Designing a minibinder for a carbohydrate-binding protein from Faecalibaculum rodentium

Target sequence: VNHLVFDEEQFKAHVKQEQEAAALAEAEAKLAEVSRDALLAGVDDEVALTMTCLYPEWQAGQEYKTGNRLRFGDGGFIKVLQDHKSQADWLPGDTPSLYAVIADPAIEWPEWEQRYGENPYMAGDKVTFEGERYICKRDNVSHSPEELPDAWEKAE

Starting binder sequence: SSLEEIEEKVREKIMEELAKQWKEQYADNPERARKLYNKIMSIIYPGFTDEELREKEKKAFEKAYLQ

Computed backbone of the complex, before any changes:
Amino acid sequence: VNHLVFDEEQFKAHVKQEQEAAALAEAEAKLAEVSRDALLAGVDDEVALTMTCLYPEWQAGQEYKTGNRLRFGDGGFIKVLQDHKSQADWLPGDTPSLYAVIADPAIEWPEWEQRYGENPYMAGDKVTFEGERYICKRDNVSHSPEELPDAWEKAE
Amino acid sequence: SSLEEIEEKVREKIMEELAKQWKEQYADNPERARKLYNKIMSIIYPGFTDEELREKEKKAFEKAYLQ
């Protein structure tokens, strides 16, 4: 049949159907995102380091939750320490209260990094600081071997 | 159900992303790639029988060695 007159009721029904389909697709996408986060949250850091492509890159303006893992920079892998909304002024490399580097376990003597009370060094932790190897002597150490030498033992 | 379909699509996408990583990073060490695959299979498919896991492992292994 030739339709020479605009059918307003059929057009309204079509628009409503498209809106409902878009809302369903958005809900499914959110569910998929939550499901993916739950599946990957059960992976420990050692395994996660072998599959970093599965994790998102850090971006400003995102809602992050404690425990989220993100790629950042040239090959960096980080963990979120506190729930927050990310900001360009609070980069992972500059904001140790919000982010921790996920250390590669193959590196026995990783470079010392500034840490905070949520992620301090513990007794037995190994670091390289200014070319020398140190072992942390006690729990809850945030200062470097230079700043607090009594907390660190130079390793041979 | 619709939720189960979404979950399986998520698992399939994870496997696809892993296949890309294995081809790029572990091409010279297929045994390591297989071990990493088995670890992930146990996490994303908990409670699957050995036969079900073997079939999924076989398909992923074949994908990892396709050009």

No binding was measured: every structure and outcome here comes from computational prediction.

Q: In the binder's first helix, L18 rests against target M51 and L54. What does L18F do?

A: The mutation is expected to enhance affinity, and this variant becomes the incumbent, the best design so far. F18 only grazes target M51, but binder V10, I14 and E17 gain contact with target S35, L39 and C53, respectively. Binder E17 loses its salt bridge to target R36, and binder Q21 leaves target C53. Any benefit may come from the helix settling differently, rather than from the ring itself.

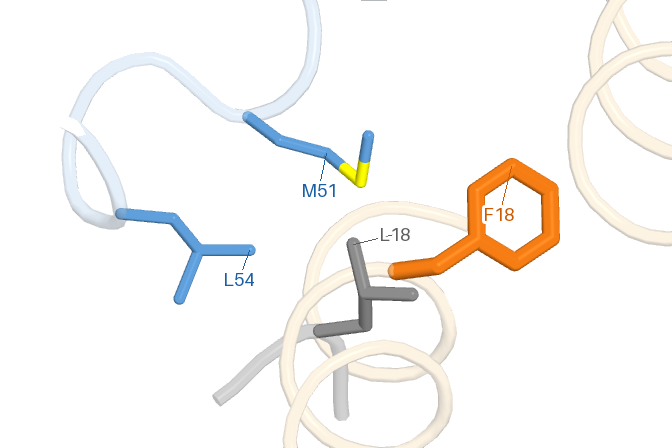
L18F beside target M51 and L54, with the old side chain in gray, the new one in orange and target residues in blue. Dashes in these pictures mark polar contacts in a single prediction; the text counts only contacts that most of the models share.

Q: I43, in the binder's second helix, meets target G42 and V43. How does I43V fare?

A: It is a better predicted binder and is carried forward. The valine keeps the same partners, while binder F18 sits more firmly on target M51 and binder Q25 leaves target T50. A shorter nonpolar side chain may fit more easily against the exposed backbone at target G42.

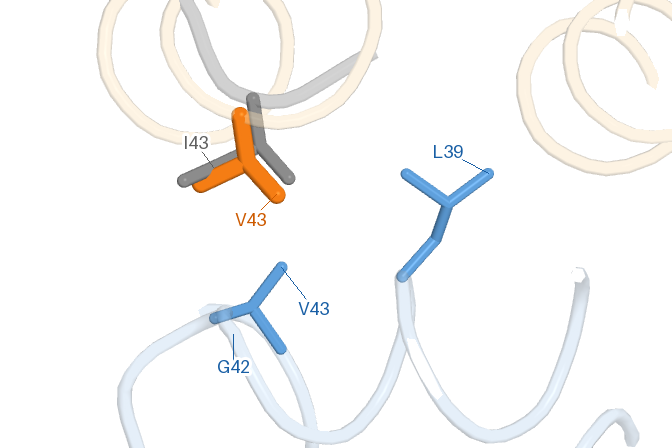
I43V with target L39, G42 and V43.

Q: What happens with E7L/R11K/V43S? Binder E7 and R11 brush target S35 and L39, respectively, and binder V43 lies against target G42 and V43.

A: The predicted effect is strongly negative, and the binder can no longer be placed reliably. Serine gives up a nonpolar contact, which may matter, but the mutations cannot be judged separately here.

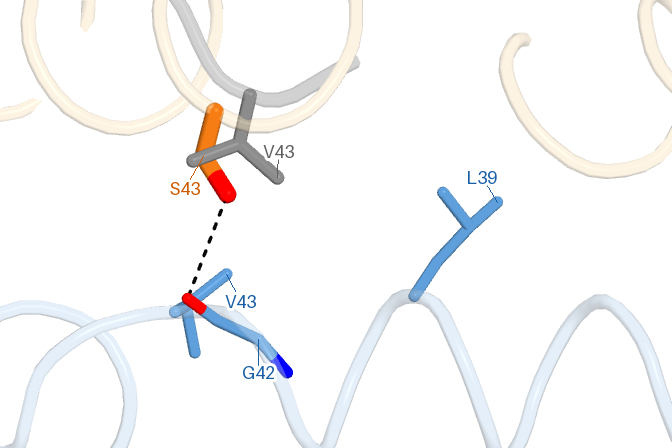
V43S with target L39, G42 and V43.

Q: Binder I14 nestles among target L39, L40, M51 and L54. What comes of I14M?

A: This is a far poorer predicted binder, with no dependable binding arrangement. Methionine is also hydrophobic, but it is longer and more flexible. This patch probably calls for the compact, branched shape of isoleucine.

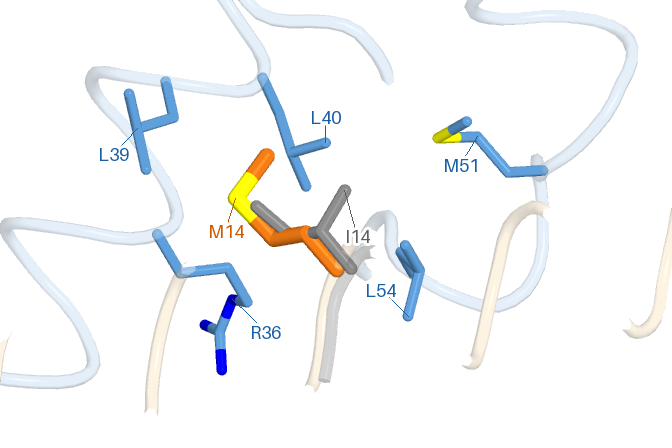
I14M, overlaid on the earlier design's pose, with target R36, L39, L40, M51 and L54.

Q: Binder S1 has no lasting target contact, I6 touches target E28, L31 and A32, and binder L36 touches target E46, V47 and T50. What about S1K/I6M/L36K?

A: The combination is expected to reduce affinity sharply, and its placement is uncertain. Long, flexible side chains replace branched ones on both helices. Either change could loosen the fit, even though lysine might in principle pair with target E46.

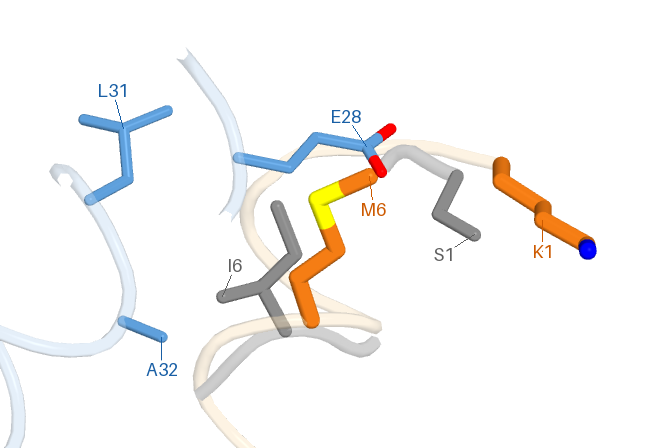
I6M and S1K, overlaid on the earlier design's pose, with target E28, L31 and A32.

Q: How does R11F/F18L/I44Y compare? Binder R11 skims target L39, binder I44 leans on that same leucine, and F18 contacts target M51.

A: It is a much poorer predicted binder, with no clear docking position. F18L undoes the earlier mutation, and the other changes may crowd target L39 with aromatic rings. Their shares of the loss are unknown.

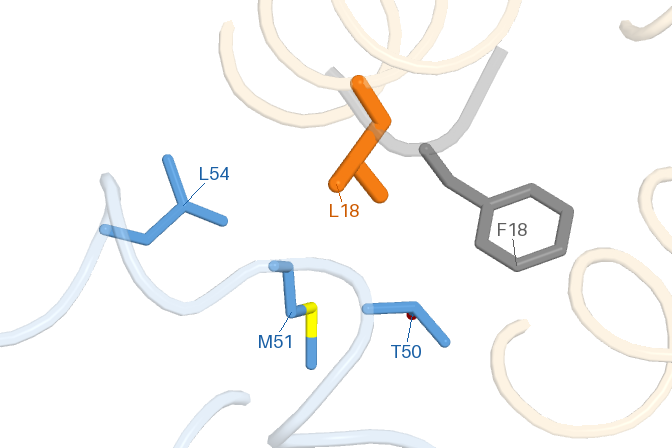
F18L with target T50, M51 and L54.

Q: Binder I6 covers target E28, L31 and A32. What is the effect of I6G?

A: The predicted effect is strongly negative, leaving no trustworthy model of the complex. Glycine removes the side chain that covered this stretch of target helix, and it also tends to destabilize helices. Both effects may contribute.

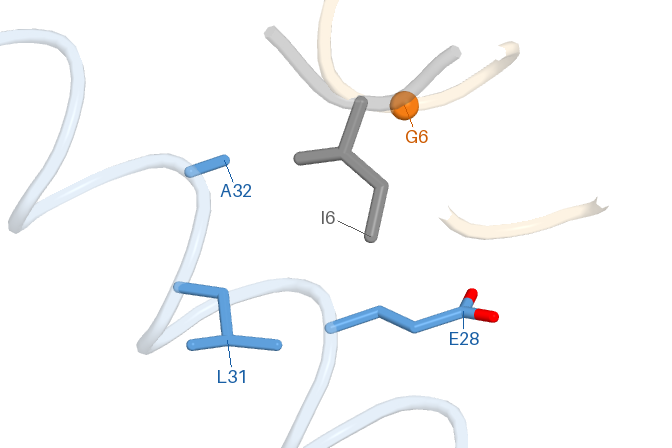
I6G, overlaid on the earlier design's pose, with target E28, L31 and A32.

Q: Binder E7 lightly touches target S35, and F18 rests on target M51. What does E7P/F18D do?

A: The pair is expected to reduce affinity greatly, and the binder finds no convincing position. Proline interrupts a helix's backbone hydrogen bonds, while aspartate brings a charge next to a nonpolar methionine. Either could account for the result.

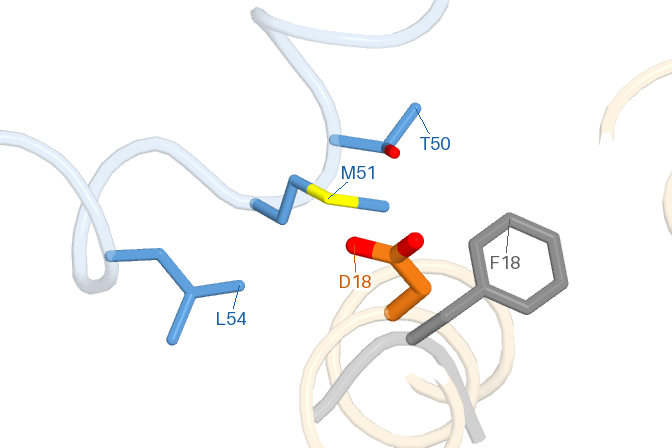
F18D, overlaid on the earlier design's pose, with target T50, M51 and L54.

Q: What happens when binder I14, set among target L39, L40, M51 and L54, takes the mutation I14L?

A: The variant is a far poorer predicted binder and cannot be docked with confidence. Leucine has the same atoms as isoleucine but branches farther from the backbone. Together with I14M, this suggests that shape matters here and hydrophobicity alone is not enough.

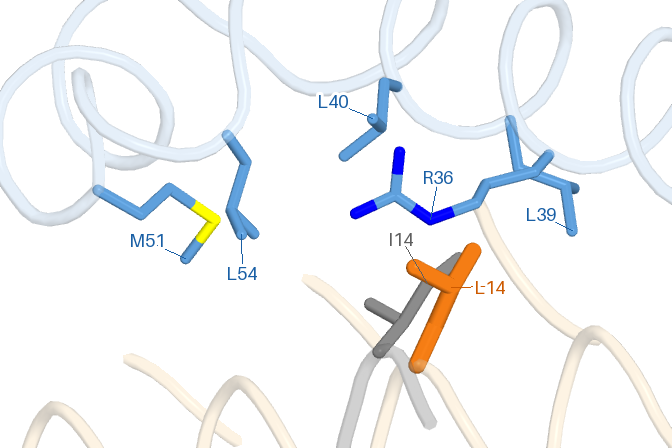
I14L with target R36, L39, L40, M51 and L54.

Q: Binder S1 makes no regular contact, while binder L36 meets target E46, V47 and T50. How does S1L/L36Q fare?

A: Its predicted effect is strongly negative, and the binding arrangement is unresolved. L36Q is the likelier cause because it lies in the interface, where glutamine may fit poorly, but it is not tested alone.

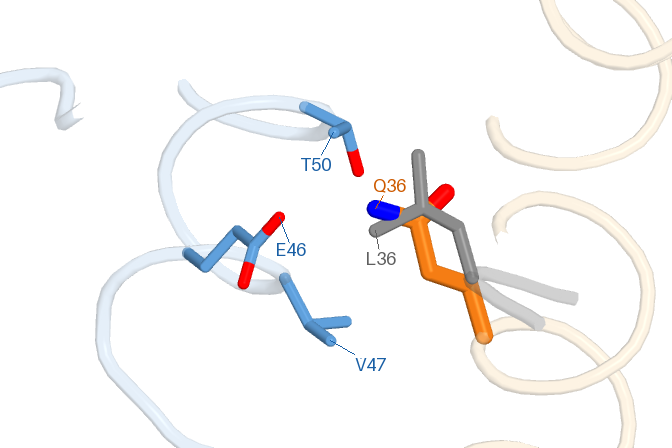
L36Q with target E46, V47 and T50.

Q: Binder E17 touches target L54. Binder K39 lies against target D44 and V47 and forms salt bridges with target D44 and E46. What comes of E17S/K39F?

A: These mutations are expected to reduce affinity steeply, and no reliable placement emerges. Phenylalanine cannot pair with the acidic residues, and serine may be too short to cover target L54. Either loss could be responsible.

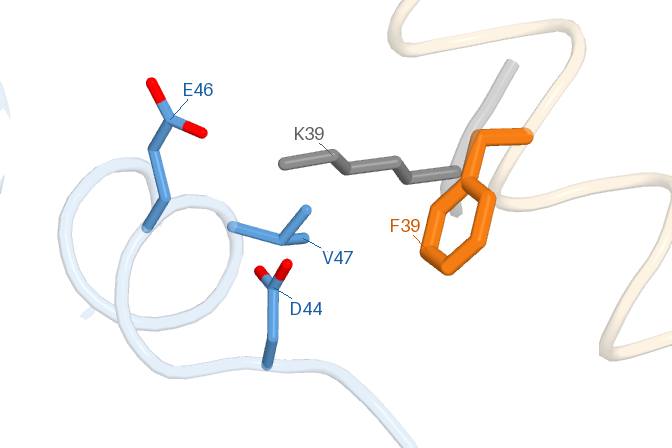
K39F, overlaid on the earlier design's pose, with target D44, E46 and V47.

Q: What about D28K/I40L? Binder D28 has no persistent target contact, and binder I40 sits against target V47 and M51.

A: This is a better predicted binder, and both mutations enter the incumbent. Binder K28 still has no steady partner, binder L40 touches only target V47, and F18 shifts from target M51 to T50. These contacts do not explain the gain. Leucine may favor the helix, or lysine may suit the target's overall negative charge.

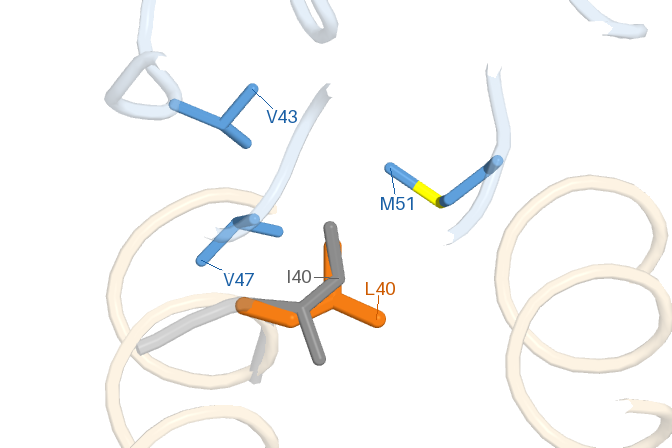
I40L with target V43, V47 and M51.

Q: Binder E7 just reaches target S35. What does E7L do by itself?

A: Predicted affinity is essentially unchanged, so the incumbent stays. L7 grazes target S35 and L39, and binder S2 gains a hydrogen bond to target E28. The position seems peripheral, which suggests that R11K or V43S drove the earlier loss with E7L/R11K/V43S.

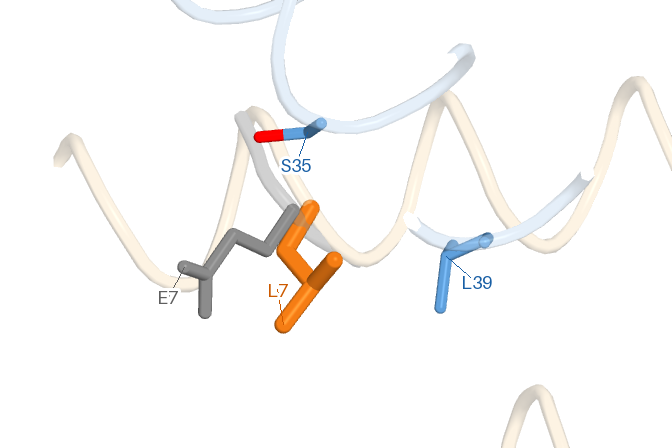
E7L with target S35 and L39.

Q: Binder I14 contacts target L39, L40, M51 and L54, and F18 contacts target T50. Binder R32 forms salt bridges with target E46 and D104. How does I14L/F18L/R32T compare?

A: The predicted effect is strongly negative, with no credible binding position. I14L was damaging alone and may be sufficient here. Threonine also forfeits the salt bridges, though that cost cannot be separated out.

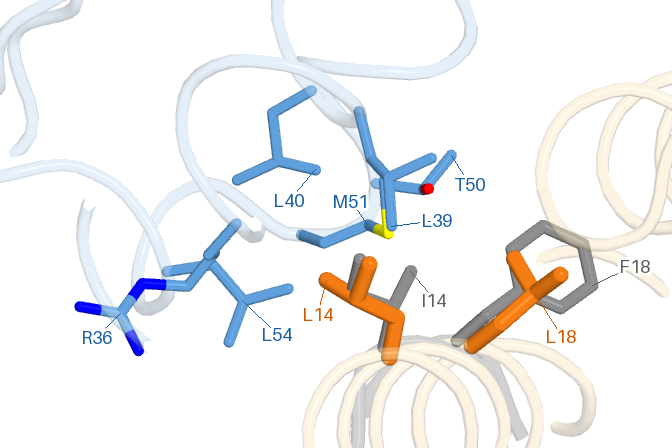
I14L and F18L, overlaid on the earlier design's pose, with target R36, L39, L40, T50, M51 and L54.

Q: What is the effect of I6Y/E17V/L36S? Binder I6 touches target E28, L31 and A32, E17 touches target C53 and L54, and binder L36 touches target E46 and V47.

A: It is a much poorer predicted binder. Y6 loses target A32, V17 keeps its partners, and binder S36 trades its predecessor's contacts for a hydrogen bond to target T50. Binder V10 and R11 gain target L39, but I14 leaves target M51, and other contacts shift too. An awkward tyrosine, an undersized serine or the missing glutamate charge could each contribute.

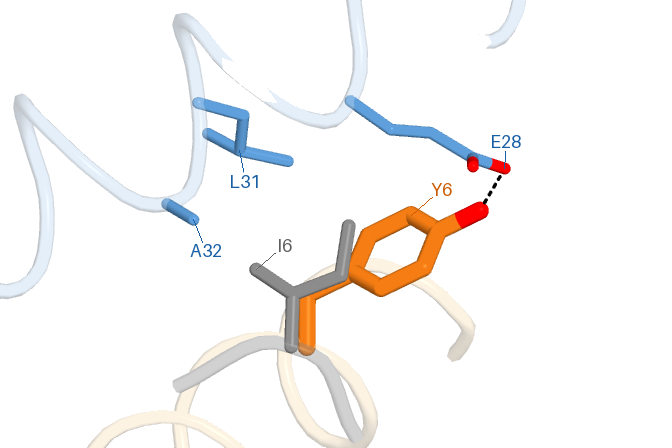
I6Y with target E28, L31 and A32.

Q: Binder E17 lies along target C53 and L54. What happens with E17N?

A: The mutation is expected to reduce affinity, and it is set aside. N17 retains only target L54, while binder I14 loses target M51 and F18 loses target T50. Glutamate's reach, charge or greater helix preference may help seat this segment, consistent with the losses in variants carrying serine or valine here.

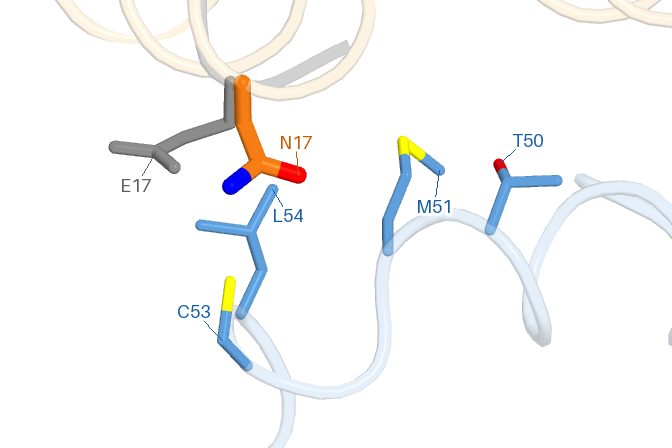
E17N with target T50, M51, C53 and L54.

Q: Binder I6 meets target E28, L31 and A32, M41 has no steady target partner, and binder V43 meets target G42 and V43. What does I6L/M41F/V43K do?

A: The predicted effect is strongly negative. L6 loses target E28, K43 loses target V43, and F41 still makes no lasting contact, although binder L40 gains target M51. Both positions that lose contact may prefer a side chain branched near the backbone, but neither mutation is isolated.

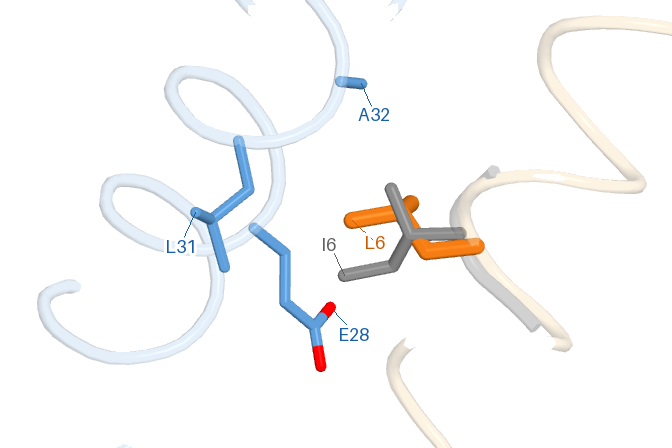
I6L with target E28, L31 and A32.

Q: In the incumbent, L3 has no consistent target contact, F18 rests on target T50, and L36 rests on target E46 and V47. How does L3T/F18A/L36N fare?

A: The set is expected to enhance affinity and becomes the incumbent. T3 touches target L31, and A18 touches target M51. N36 keeps the leucine's partners and adds hydrogen bonds to target T50 and to both the backbone and side chain of target E46. Binder R11 gains target L39, I14 exchanges target M51 for R36, and E17 leaves target C53 but recovers its salt bridge with target R36. Binder Q21 loses its hydrogen bond to the backbone of target T50.

Asparagine may have a length and bonding geometry that lysine, glutamine and serine lacked, though no mutation can take sole credit. Evidently position 18 can do without a large ring.

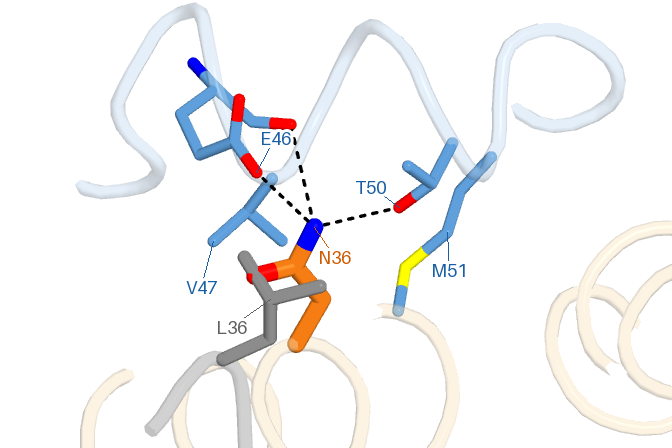
L36N with target E46, V47, T50 and M51.

Q: Binder T3 sits against target L31. What comes of T3I?

A: The predicted effect is neutral, and the incumbent is retained. I3 makes the same contact, suggesting that threonine's hydroxyl contributes little.

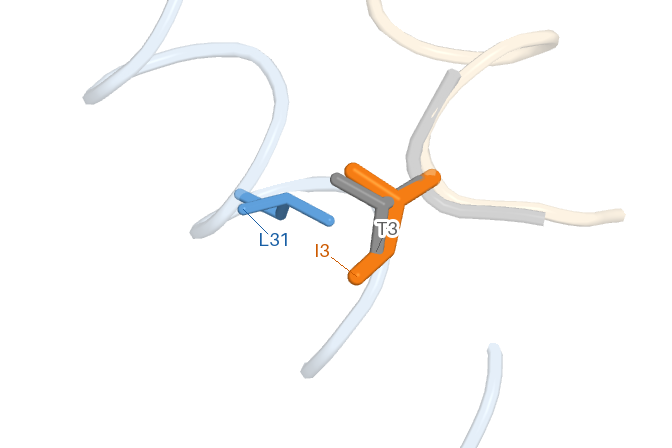
T3I with target L31.

The best design overall carries L3T/L18A/D28K/L36N/I40L/I43V relative to the start. It is a far better predicted binder, and its interface is modelled with confidence.

Final binder sequence: SSTEEIEEKVREKIMEEAAKQWKEQYAKNPERARKNYNKLMSVIYPGFTDEELREKEKKAFEKAYLQ

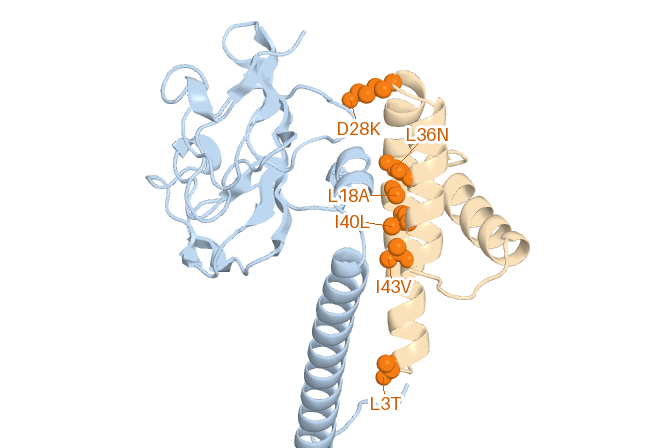
The final complex, with the target in pale blue, the binder in pale orange and side chains that differ from the start as orange spheres.

Q: What does this target want from a binder?

A: The predictions favor a row of branched nonpolar side chains along the binder's first helix. I6 covers target E28, L31 and A32, V10 meets target A32, S35 and R36, and I14 fits against target R36, L39, L40 and L54. Isoleucine at 14 has the clearest support, since even leucine and methionine are strongly disfavored. Glutamate is favored at binder position 17, where it can pair with target R36, and Q21 hydrogen-bonds to the backbone of target T52 and C53. Binder positions 3 and 7 tolerate some change, and alanine can serve at 18.

On the second helix, the predictions favor valine at 43 beside target G42, and the best design has nonpolar L40 and I44 against target M51 and L39. Its polar contacts come from binder R32, paired with target E46 and D104, and N36, hydrogen-bonded to target E46 and T50. Binder K39 lies against target V47. Support for these residues comes from modelled contacts and combined mutations, so it is less direct.

The predictions argue against replacing I14, putting glycine at 6 or shortening E17 to asparagine. More tentatively, they disfavor proline in the first helix, aspartate at 18, polar residues at 43, aromatic rings crowded around target L39, and removing the positive charges at binder positions 32 and 39.